Designing a minibinder against a thioredoxin family protein

An arginine on a loop is the most distinctive residue of this site on a thioredoxin family protein from Actinomycetota. Its charged tip can pair with acids, while its long stem offers a surface for nonpolar side chains. Nearby lie other basic residues and a hydrophobic patch formed by strands and a helix.

The target sequence is: MKAAQESVRAQVAKRSGKPALIFVGRKRSGPSRRMESLVAWVKVTQKKSLRVVDVDADTNPALVQKLGISMVPALVLVKNRRVLGRLEGRATGRQIDDLIRPHL

The starting binder, a helical protein of 85 residues, is: SKLSKKEIEERLNRIFELFLDLFQAAQDGPLSKSAVKKKYNKIKKQYDELLKLVTDDEENASKFSDDFSDMVLFAEAFEAALERQ

Computed backbone of the complex, before any changes:
Amino acid sequence: MKAAQESVRAQVAKRSGKPALIFVGRKRSGPSRRMESLVAWVKVTQKKSLRVVDVDADTNPALVQKLGISMVPALVLVKNRRVLGRLEGRATGRQIDDLIRPHL
Amino acid sequence: SKLSKKEIEERLNRIFELFLDLFQAAQDGPLSKSAVKKKYNKIKKQYDELLKLVTDDEENASKFSDDFSDMVLFAEAFEAALERQ
Repeated sequence: MKAAQESVRAQVAKRSGKPALIFVGRKRSGPSRRMESLVAWVKVTQKKSLRVVDVDADTNPALVQKLGISMVPALVLVKNRRVLGRLEGRATGRQIDDLIRPHL
Repeated sequence: SKLSKKEIEERLNRIFELFLDLFQAAQDGPLSKSAVKKKYNKIKKQYDELLKLVTDDEENASKFSDDFSDMVLFAEAFEAALERQ
């Protein structure tokens, strides 16, 4: 009985273990708006392999501080609650791809 | 009765992934604010149950205290983002 339930739970956990890209930005920041476009493209092109979530730095200062982010916009790649990499400040599409690709 | 550290890690990972899945689904889809809140409460219940099991053992509570606190920060950020939509 317990073994069967543990097997089902293990299967569900495996299905939900893909990485997440956390985009931290400010709504009225020019650098954040350019990054929004790049991140939106990543979200569409990597939909099956990557979660993408947006966090507003002004409404979530505690999370921003915990992530150790000193400059916005920023990207933080996480998997299994571990940070795999980050980019702080304005980033190019190449830099974003280099951050993500090794973990897909 | 006592969860292993590996089991605690796996359950924390699953709860975090459920929050991420909910946030992305709310962004992408037509989930109502009510539907999002209902799903969030189900995930929060899993968090609370795990926290209770972990804090029943002093060693585990000490080891994972920051993990639970960090999860609250992520959950609050996701909730705030969902409220703005």

That arginine, target Arg81, meets Glu9, Leu12, Asn13 and Phe16 from the binder's first helix and Asp67 from its third. The first helix continues past target Arg51 and Val53, while the third lies against target Leu63 and Lys66. All structures here are computed, and outcomes reflect predicted interface quality rather than measured affinity. Each trial makes one or more replacements in the incumbent, the best binder so far.

Trial 1 makes Arg14Lys, which is predicted to destabilize the complex greatly. The binder's arginine has no stable contact, and the lysine only grazes target Val12. Yet the binder shifts, losing Glu17's packing against target Arg51, Gln24's hydrogen bond to the target Val52 backbone and Asp28's salt bridge to target Lys43. The local contacts do not explain why so mild a replacement moves it.

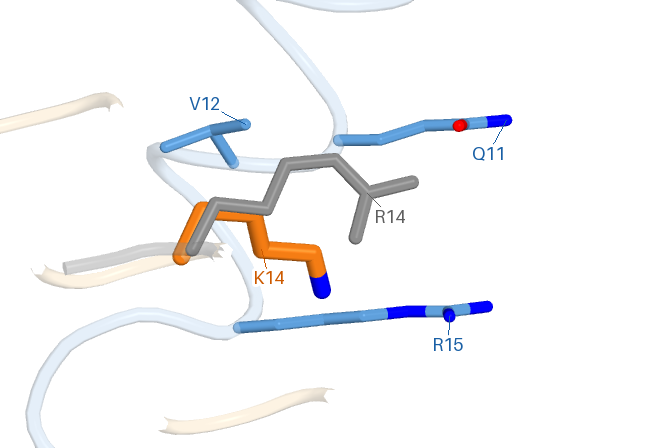
Arg14Lys is shown with the old side chain in gray, the new one in orange, and target Gln11, Val12 and Arg15 in blue. The close-ups each come from a single predicted structure, whose polar contacts are dashed; a bond that most other predictions lack is treated as absent in the text.

Trial 2 pairs Glu9Thr with Glu76Ile, and the result is far less likely to bind, by the model. In the incumbent, Glu9 forms a salt bridge with target Arg81 and Glu76 brushes target Asn60. The variant cannot be placed reliably. Losing the bridge is a plausible cause, but the two replacements cannot be separated.

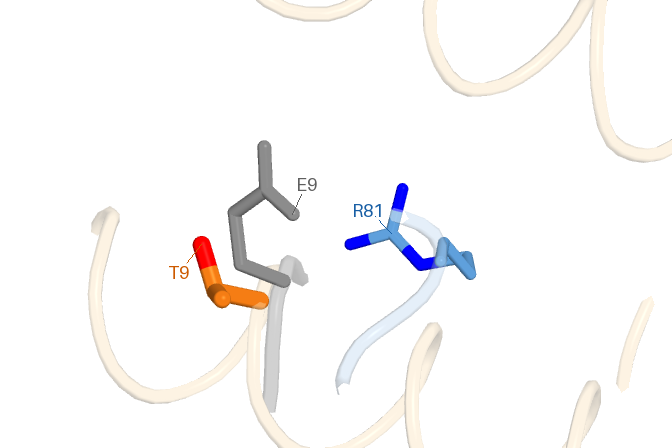
Glu9Thr is shown beside target Arg81.

In trial 3, Asn13Asp and Ser69His are together expected to hurt badly. Binder Asn13 rests against target Asn80 and hydrogen bonds to target Arg81. The aspartate keeps that packing and forms a salt bridge with the arginine, but binder Glu9 loses its own, perhaps through competition. Binder position 69 has no lasting contact before or after.

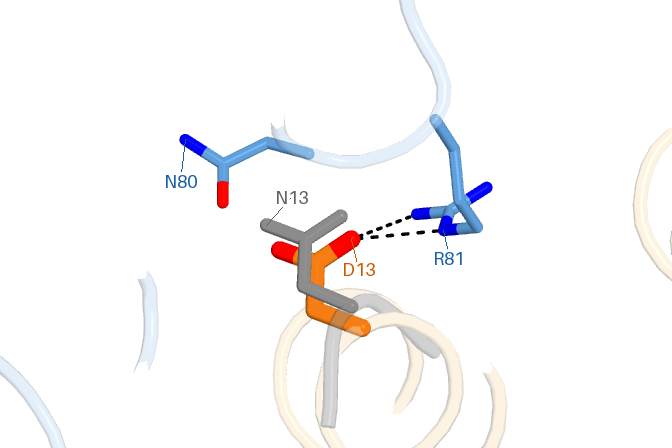
Asn13Asp is shown with target Asn80 and Arg81.

Trial 4 combines Glu9Arg and Arg14Thr, a pair predicted to be very harmful. No dependable arrangement of the complex emerges. The acid paired with target Arg81 becomes a like charge, which suggests repulsion, although trial 1 shows that replacing binder Arg14 can be costly by itself.

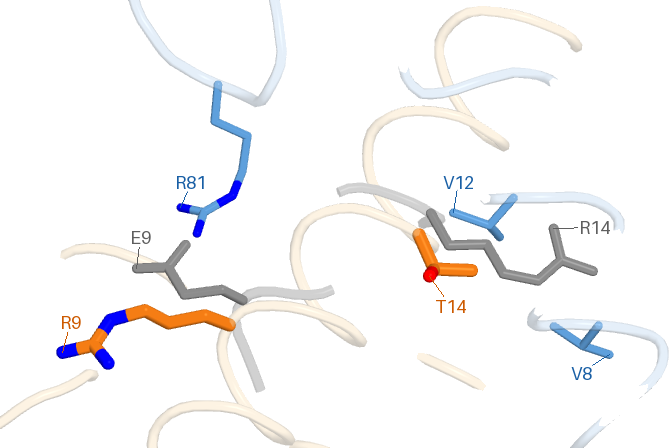
Arg14Thr and Glu9Arg appear with target Val8, Val12 and Arg81.

Trial 5, Leu20Gln, leaves the design much less likely to bind, by the model. The binder's leucine lies against target Ala20 and Arg51, whereas the glutamine variant has no well-defined placement. A polar amide is probably a poor match for a methyl group and the hydrocarbon stem of an arginine.

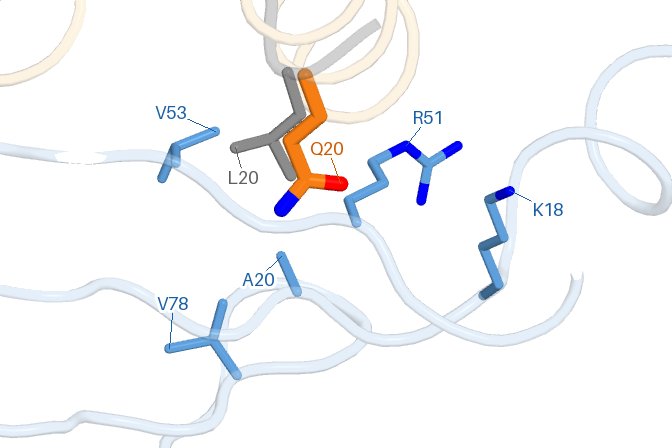
Leu20Gln, laid onto the earlier design's pose, appears with target Ala20, Arg51 and Val53.

Gln24Leu, in trial 6, is predicted to destabilize the complex severely. Binder Gln24 leans on target Arg51 and hydrogen bonds to the backbone of target Val52. Leucine only skims that valine, and binder Leu20 also parts from target Ala20. An exposed strand backbone favors a polar partner, so the missing hydrogen bond is a likely cause.

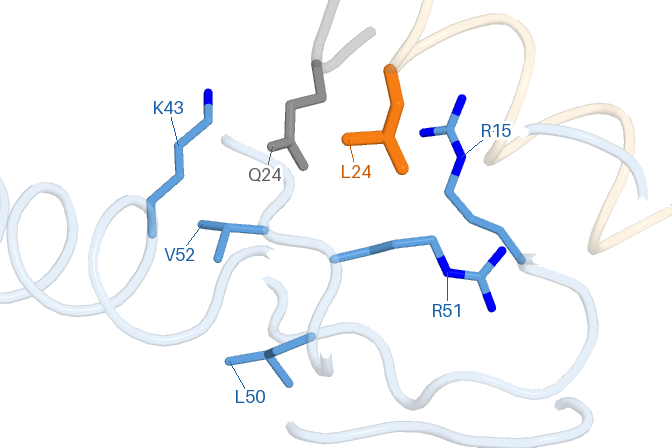
Gln24Leu is shown near target Lys43, Arg51 and Val52.

Trial 7 introduces Asp67Ser and Phe78Met, which are expected to hurt greatly. Binder Asp67 pairs with target Arg81, while binder Phe78 has no consistent target contact. The variant's position is uncertain. Serine cannot supply the lost charge, though replacing the phenylalanine might also disturb the binder's own packing.

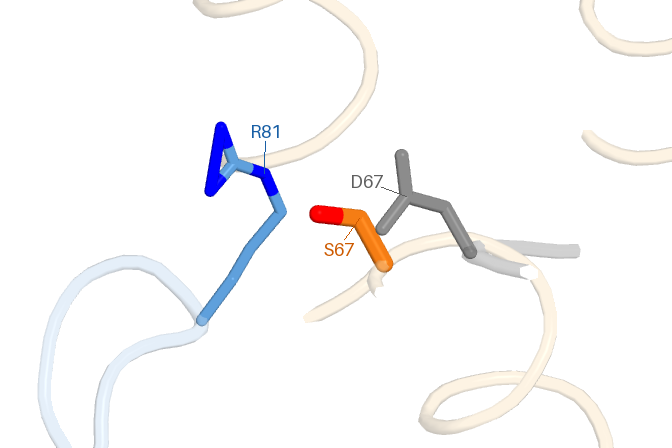
Asp67Ser is shown beside target Arg81.

Trial 8 makes Glu17Pro and is predicted to be highly harmful. Binder Glu17 lies along target Arg51 and forms a salt bridge with it; with proline, the model settles on no clear complex. Proline removes the charge and lacks the backbone hydrogen that a helix uses, so it may damage both the contact and its support.

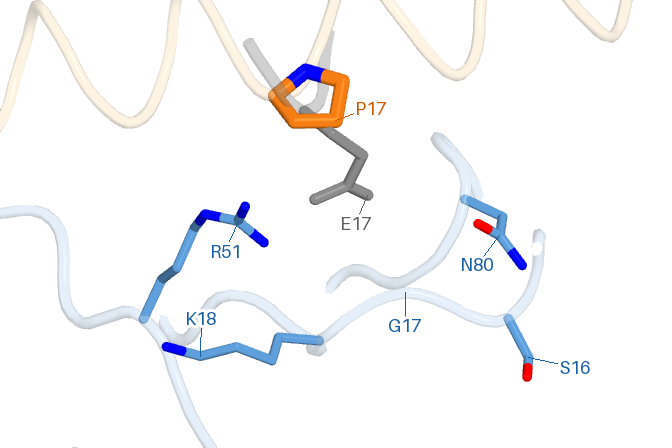
Glu17Pro appears with target Lys18, Arg51 and Asn80.

With Glu9Lys and Glu17Tyr, the design in trial 9 is far less likely to bind, by the model. The replacements remove acids paired with target Arg81 and Arg51, respectively, and no trustworthy placement remains. A more positive first helix presumably suits this basic surface poorly.

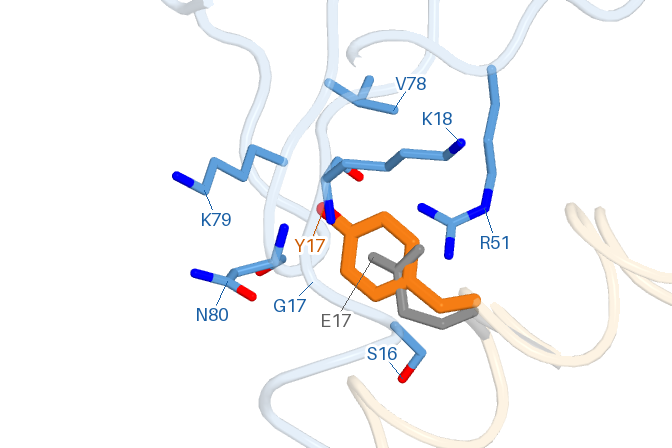
Glu17Tyr, overlaid on the earlier design's pose, is shown with target Lys18, Arg51 and Asn80.

Trial 10 joins Leu12Ala to Asp67Ser and is predicted to destabilize the complex strongly. Both original residues hold target Arg81, the leucine through packing and the aspartate through charge. The variant's contacts cannot be read with confidence, but these smaller, neutral side chains probably leave the arginine poorly enclosed.

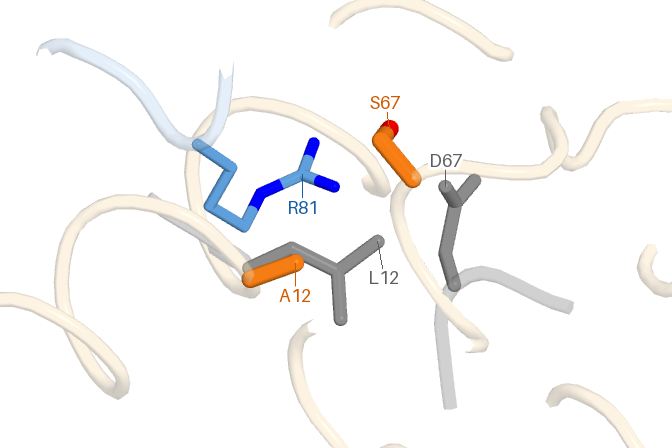
Asp67Ser and Leu12Ala, laid onto the earlier design's pose, appear with target Arg81.

Trial 11 makes Glu9Asp, which is expected to help. Both acids form a salt bridge with target Arg81, so the type of contact does not explain the gain. Aspartate is one carbon shorter and may give up less freedom of motion on pairing. This variant becomes the incumbent.

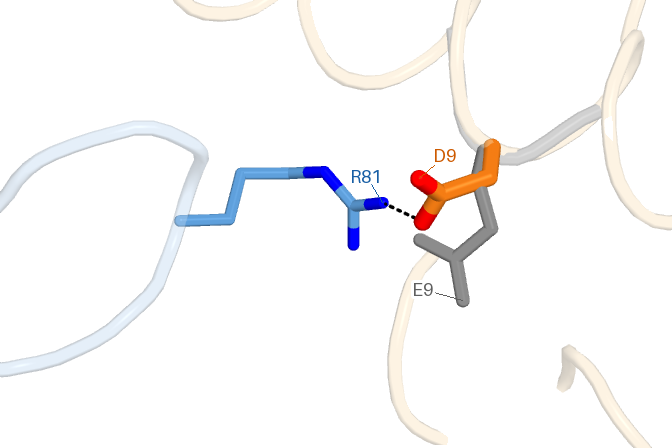
Glu9Asp is shown with target Arg81, the old binder laid onto the new pose.

In trial 12, Ser69Asp and Asp70Met are predicted to stabilize the complex. Binder position 69 still has no regular partner. Met70 keeps the aspartate's packing against target Lys66 but gives up the salt bridge, which binder Asp66 takes over. Elsewhere, binder Leu20 loses touch with target Ala20. Methionine plausibly suits the lysine's nonpolar stem, although neither replacement can be credited alone. Both are carried forward.

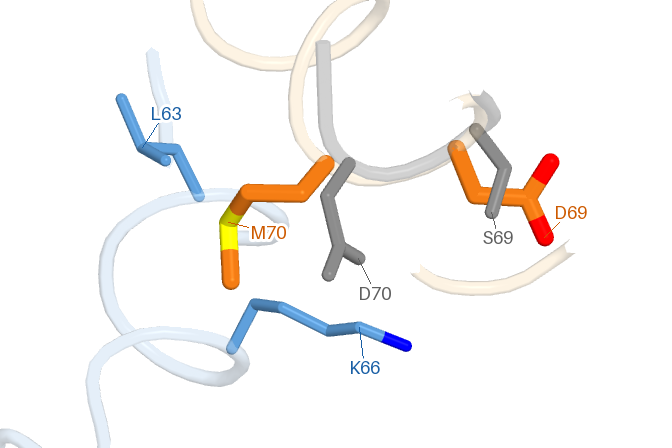
Asp70Met and Ser69Asp are shown with target Leu63 and Lys66.

Trial 13 brings Phe23Tyr and Asp67Thr, together predicted to be very harmful. Tyrosine keeps the ring's contact with target Val53 and adds a hydrogen bond to the target Asp54 backbone, while binder Leu20 regains target Ala20. Threonine touches and hydrogen bonds to target Arg81 in place of a salt bridge. The lost charge may outweigh the added contacts, but a cost from the tyrosine cannot be excluded.

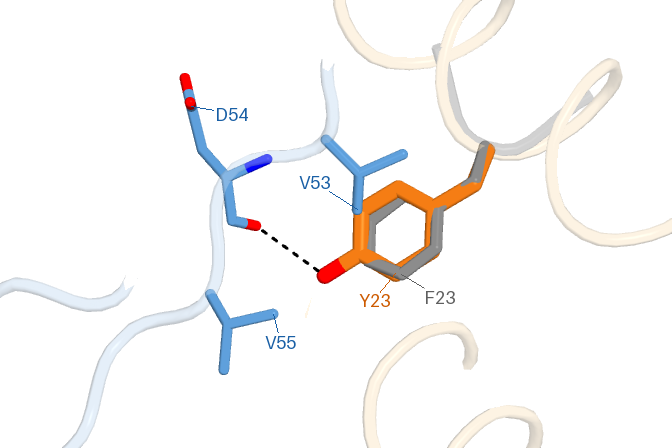
Phe23Tyr appears with target Val53, Asp54 and Val55.

Phe16Trp, in trial 14, makes the design more likely to bind, by the model. Either ring lies against target Arg81, and the larger, more electron-rich indole may be the better surface for a cation. Binder Met70 now reaches target Leu67, and binder Glu17 trades packing on target Arg51 for a renewed salt bridge, while binder Ala77 leaves target Asn60. Trp16 joins the incumbent.

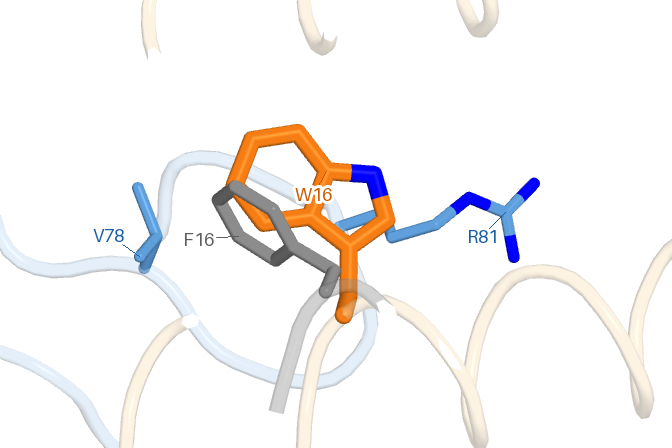
Phe16Trp is shown with target Val78 and Arg81.

Trial 15 couples Asn13Leu with Phe64Ala and is expected to hurt severely. Binder Asn13 contacts target Asn80 and hydrogen bonds to target Arg81, which binder Phe64 only brushes. The variant finds no convincing fit. Leucine's side chain cannot make that hydrogen bond, and alanine may leave a cavity in the binder; either could be responsible.

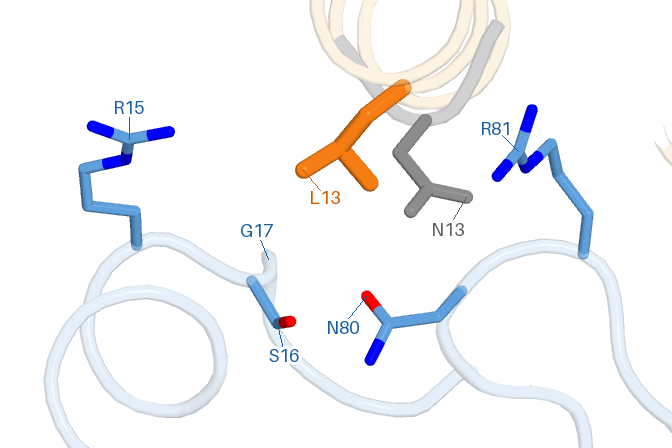
Asn13Leu appears with target Arg15, Asn80 and Arg81.

Trial 16, Gln24Glu, is predicted to be harmless but brings no clear gain, so the incumbent stays. Glutamate preserves the contact with target Arg51 and the hydrogen bond to the target Val52 backbone. It also touches target Lys43, and binder Asp28 gains a salt bridge to target Lys47. Set beside trial 6, this suggests that hydrogen bonding matters more here than charge.

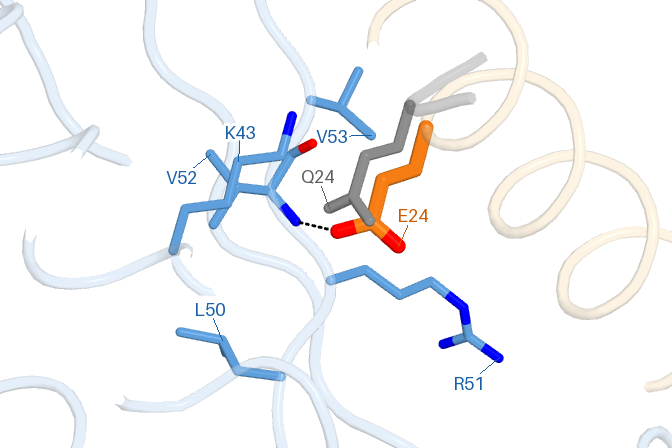
Gln24Glu is shown with target Lys43, Arg51 and Val52.

In trial 17, Lys42Gln and Asp66Tyr are expected neither to help nor to hurt. Binder position 42 has no persistent target contact in either form. The tyrosine rests against target Lys66 where the aspartate forms a salt bridge, an exchange with no evident cost. Neither replacement is kept.

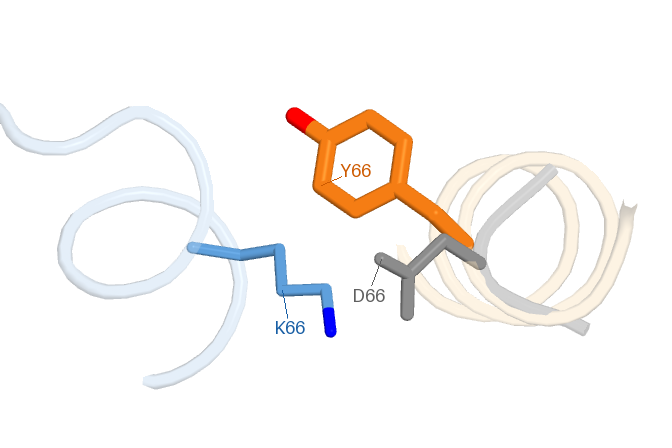
Asp66Tyr is shown beside target Lys66.

Trial 18 combines Asn13Asp and Asp66Ser, leaving the design about as likely to bind, by the model. Binder Asp13 forms a salt bridge with target Arg81, replacing the asparagine's hydrogen bond and its packing on target Asn80. The serine loses the bridge to target Lys66 and scarcely reaches it. Asn13Asp is thus tolerated here, so the loss in trial 3 may reflect Ser69His or the different surrounding sequence. The incumbent is unchanged.

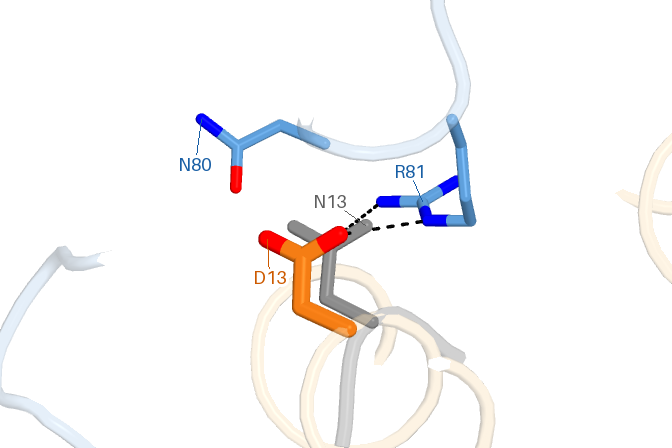
Asn13Asp appears next to target Asn80 and Arg81.

Trial 19 makes Asp66Ser alone, and it is predicted to be harmless. A hydrogen bond to target Lys66 replaces the salt bridge, implying that the binder needs no charge at this position. The incumbent again stays.

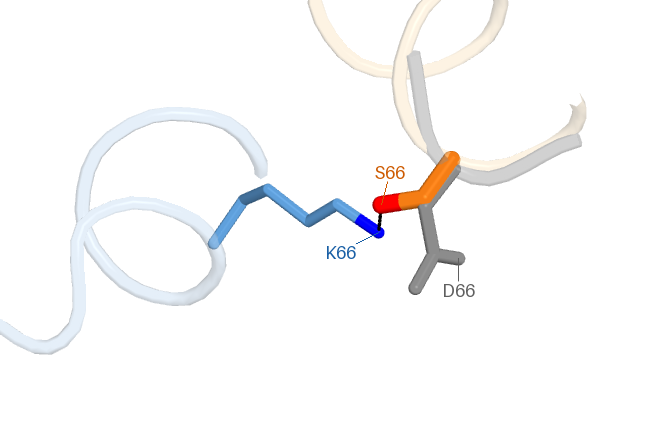
Asp66Ser is shown with target Lys66.

The best design overall comes from trial 14 and carries Glu9Asp, Phe16Trp, Ser69Asp and Asp70Met. By the model, it is far more likely to bind than the starting design.

Its sequence is: SKLSKKEIDERLNRIWELFLDLFQAAQDGPLSKSAVKKKYNKIKKQYDELLKLVTDDEENASKFSDDFDMMVLFAEAFEAALERQ

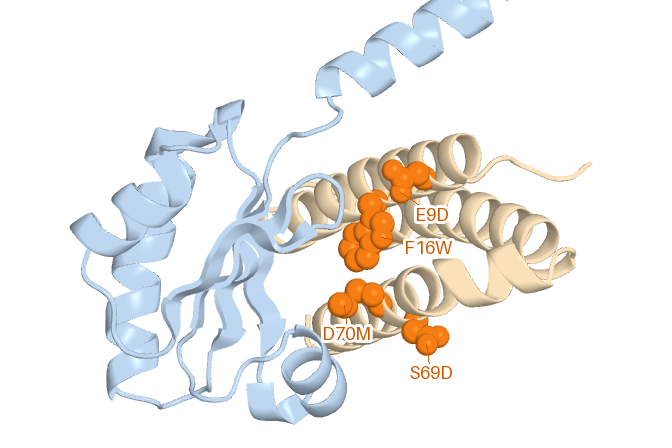
The whole final complex is shown with the target in pale blue, the binder in pale orange and the side chains that differ from the start as orange spheres.

The predictions favor a binder that surrounds target Arg81 with both charge and packing: aspartate at binder positions 9 and 67, leucine at 12, a hydrogen-bonding side chain at 13 and tryptophan at 16. Single replacements support the choices at 9 and 16, while the others rest on paired changes. Along the target's strands, the favored binder has an acid at 17 for target Arg51, a nonpolar side chain at 20, and glutamine or glutamate at 24 to reach the target Val52 backbone, with Phe23 retained against target Val53.

On the binder's third helix, the favored design sets nonpolar Met70, Leu73 and Phe74 over the patch around target Leu63, Lys66 and Leu67, while binder position 66 accepts aspartate, serine or tyrosine. The predictions argue against neutralizing or reversing the acids that face the target's arginines, putting proline in the first helix, making position 20 polar or making position 24 nonpolar. They also favor keeping binder Arg14, even though it has no steady partner on the target.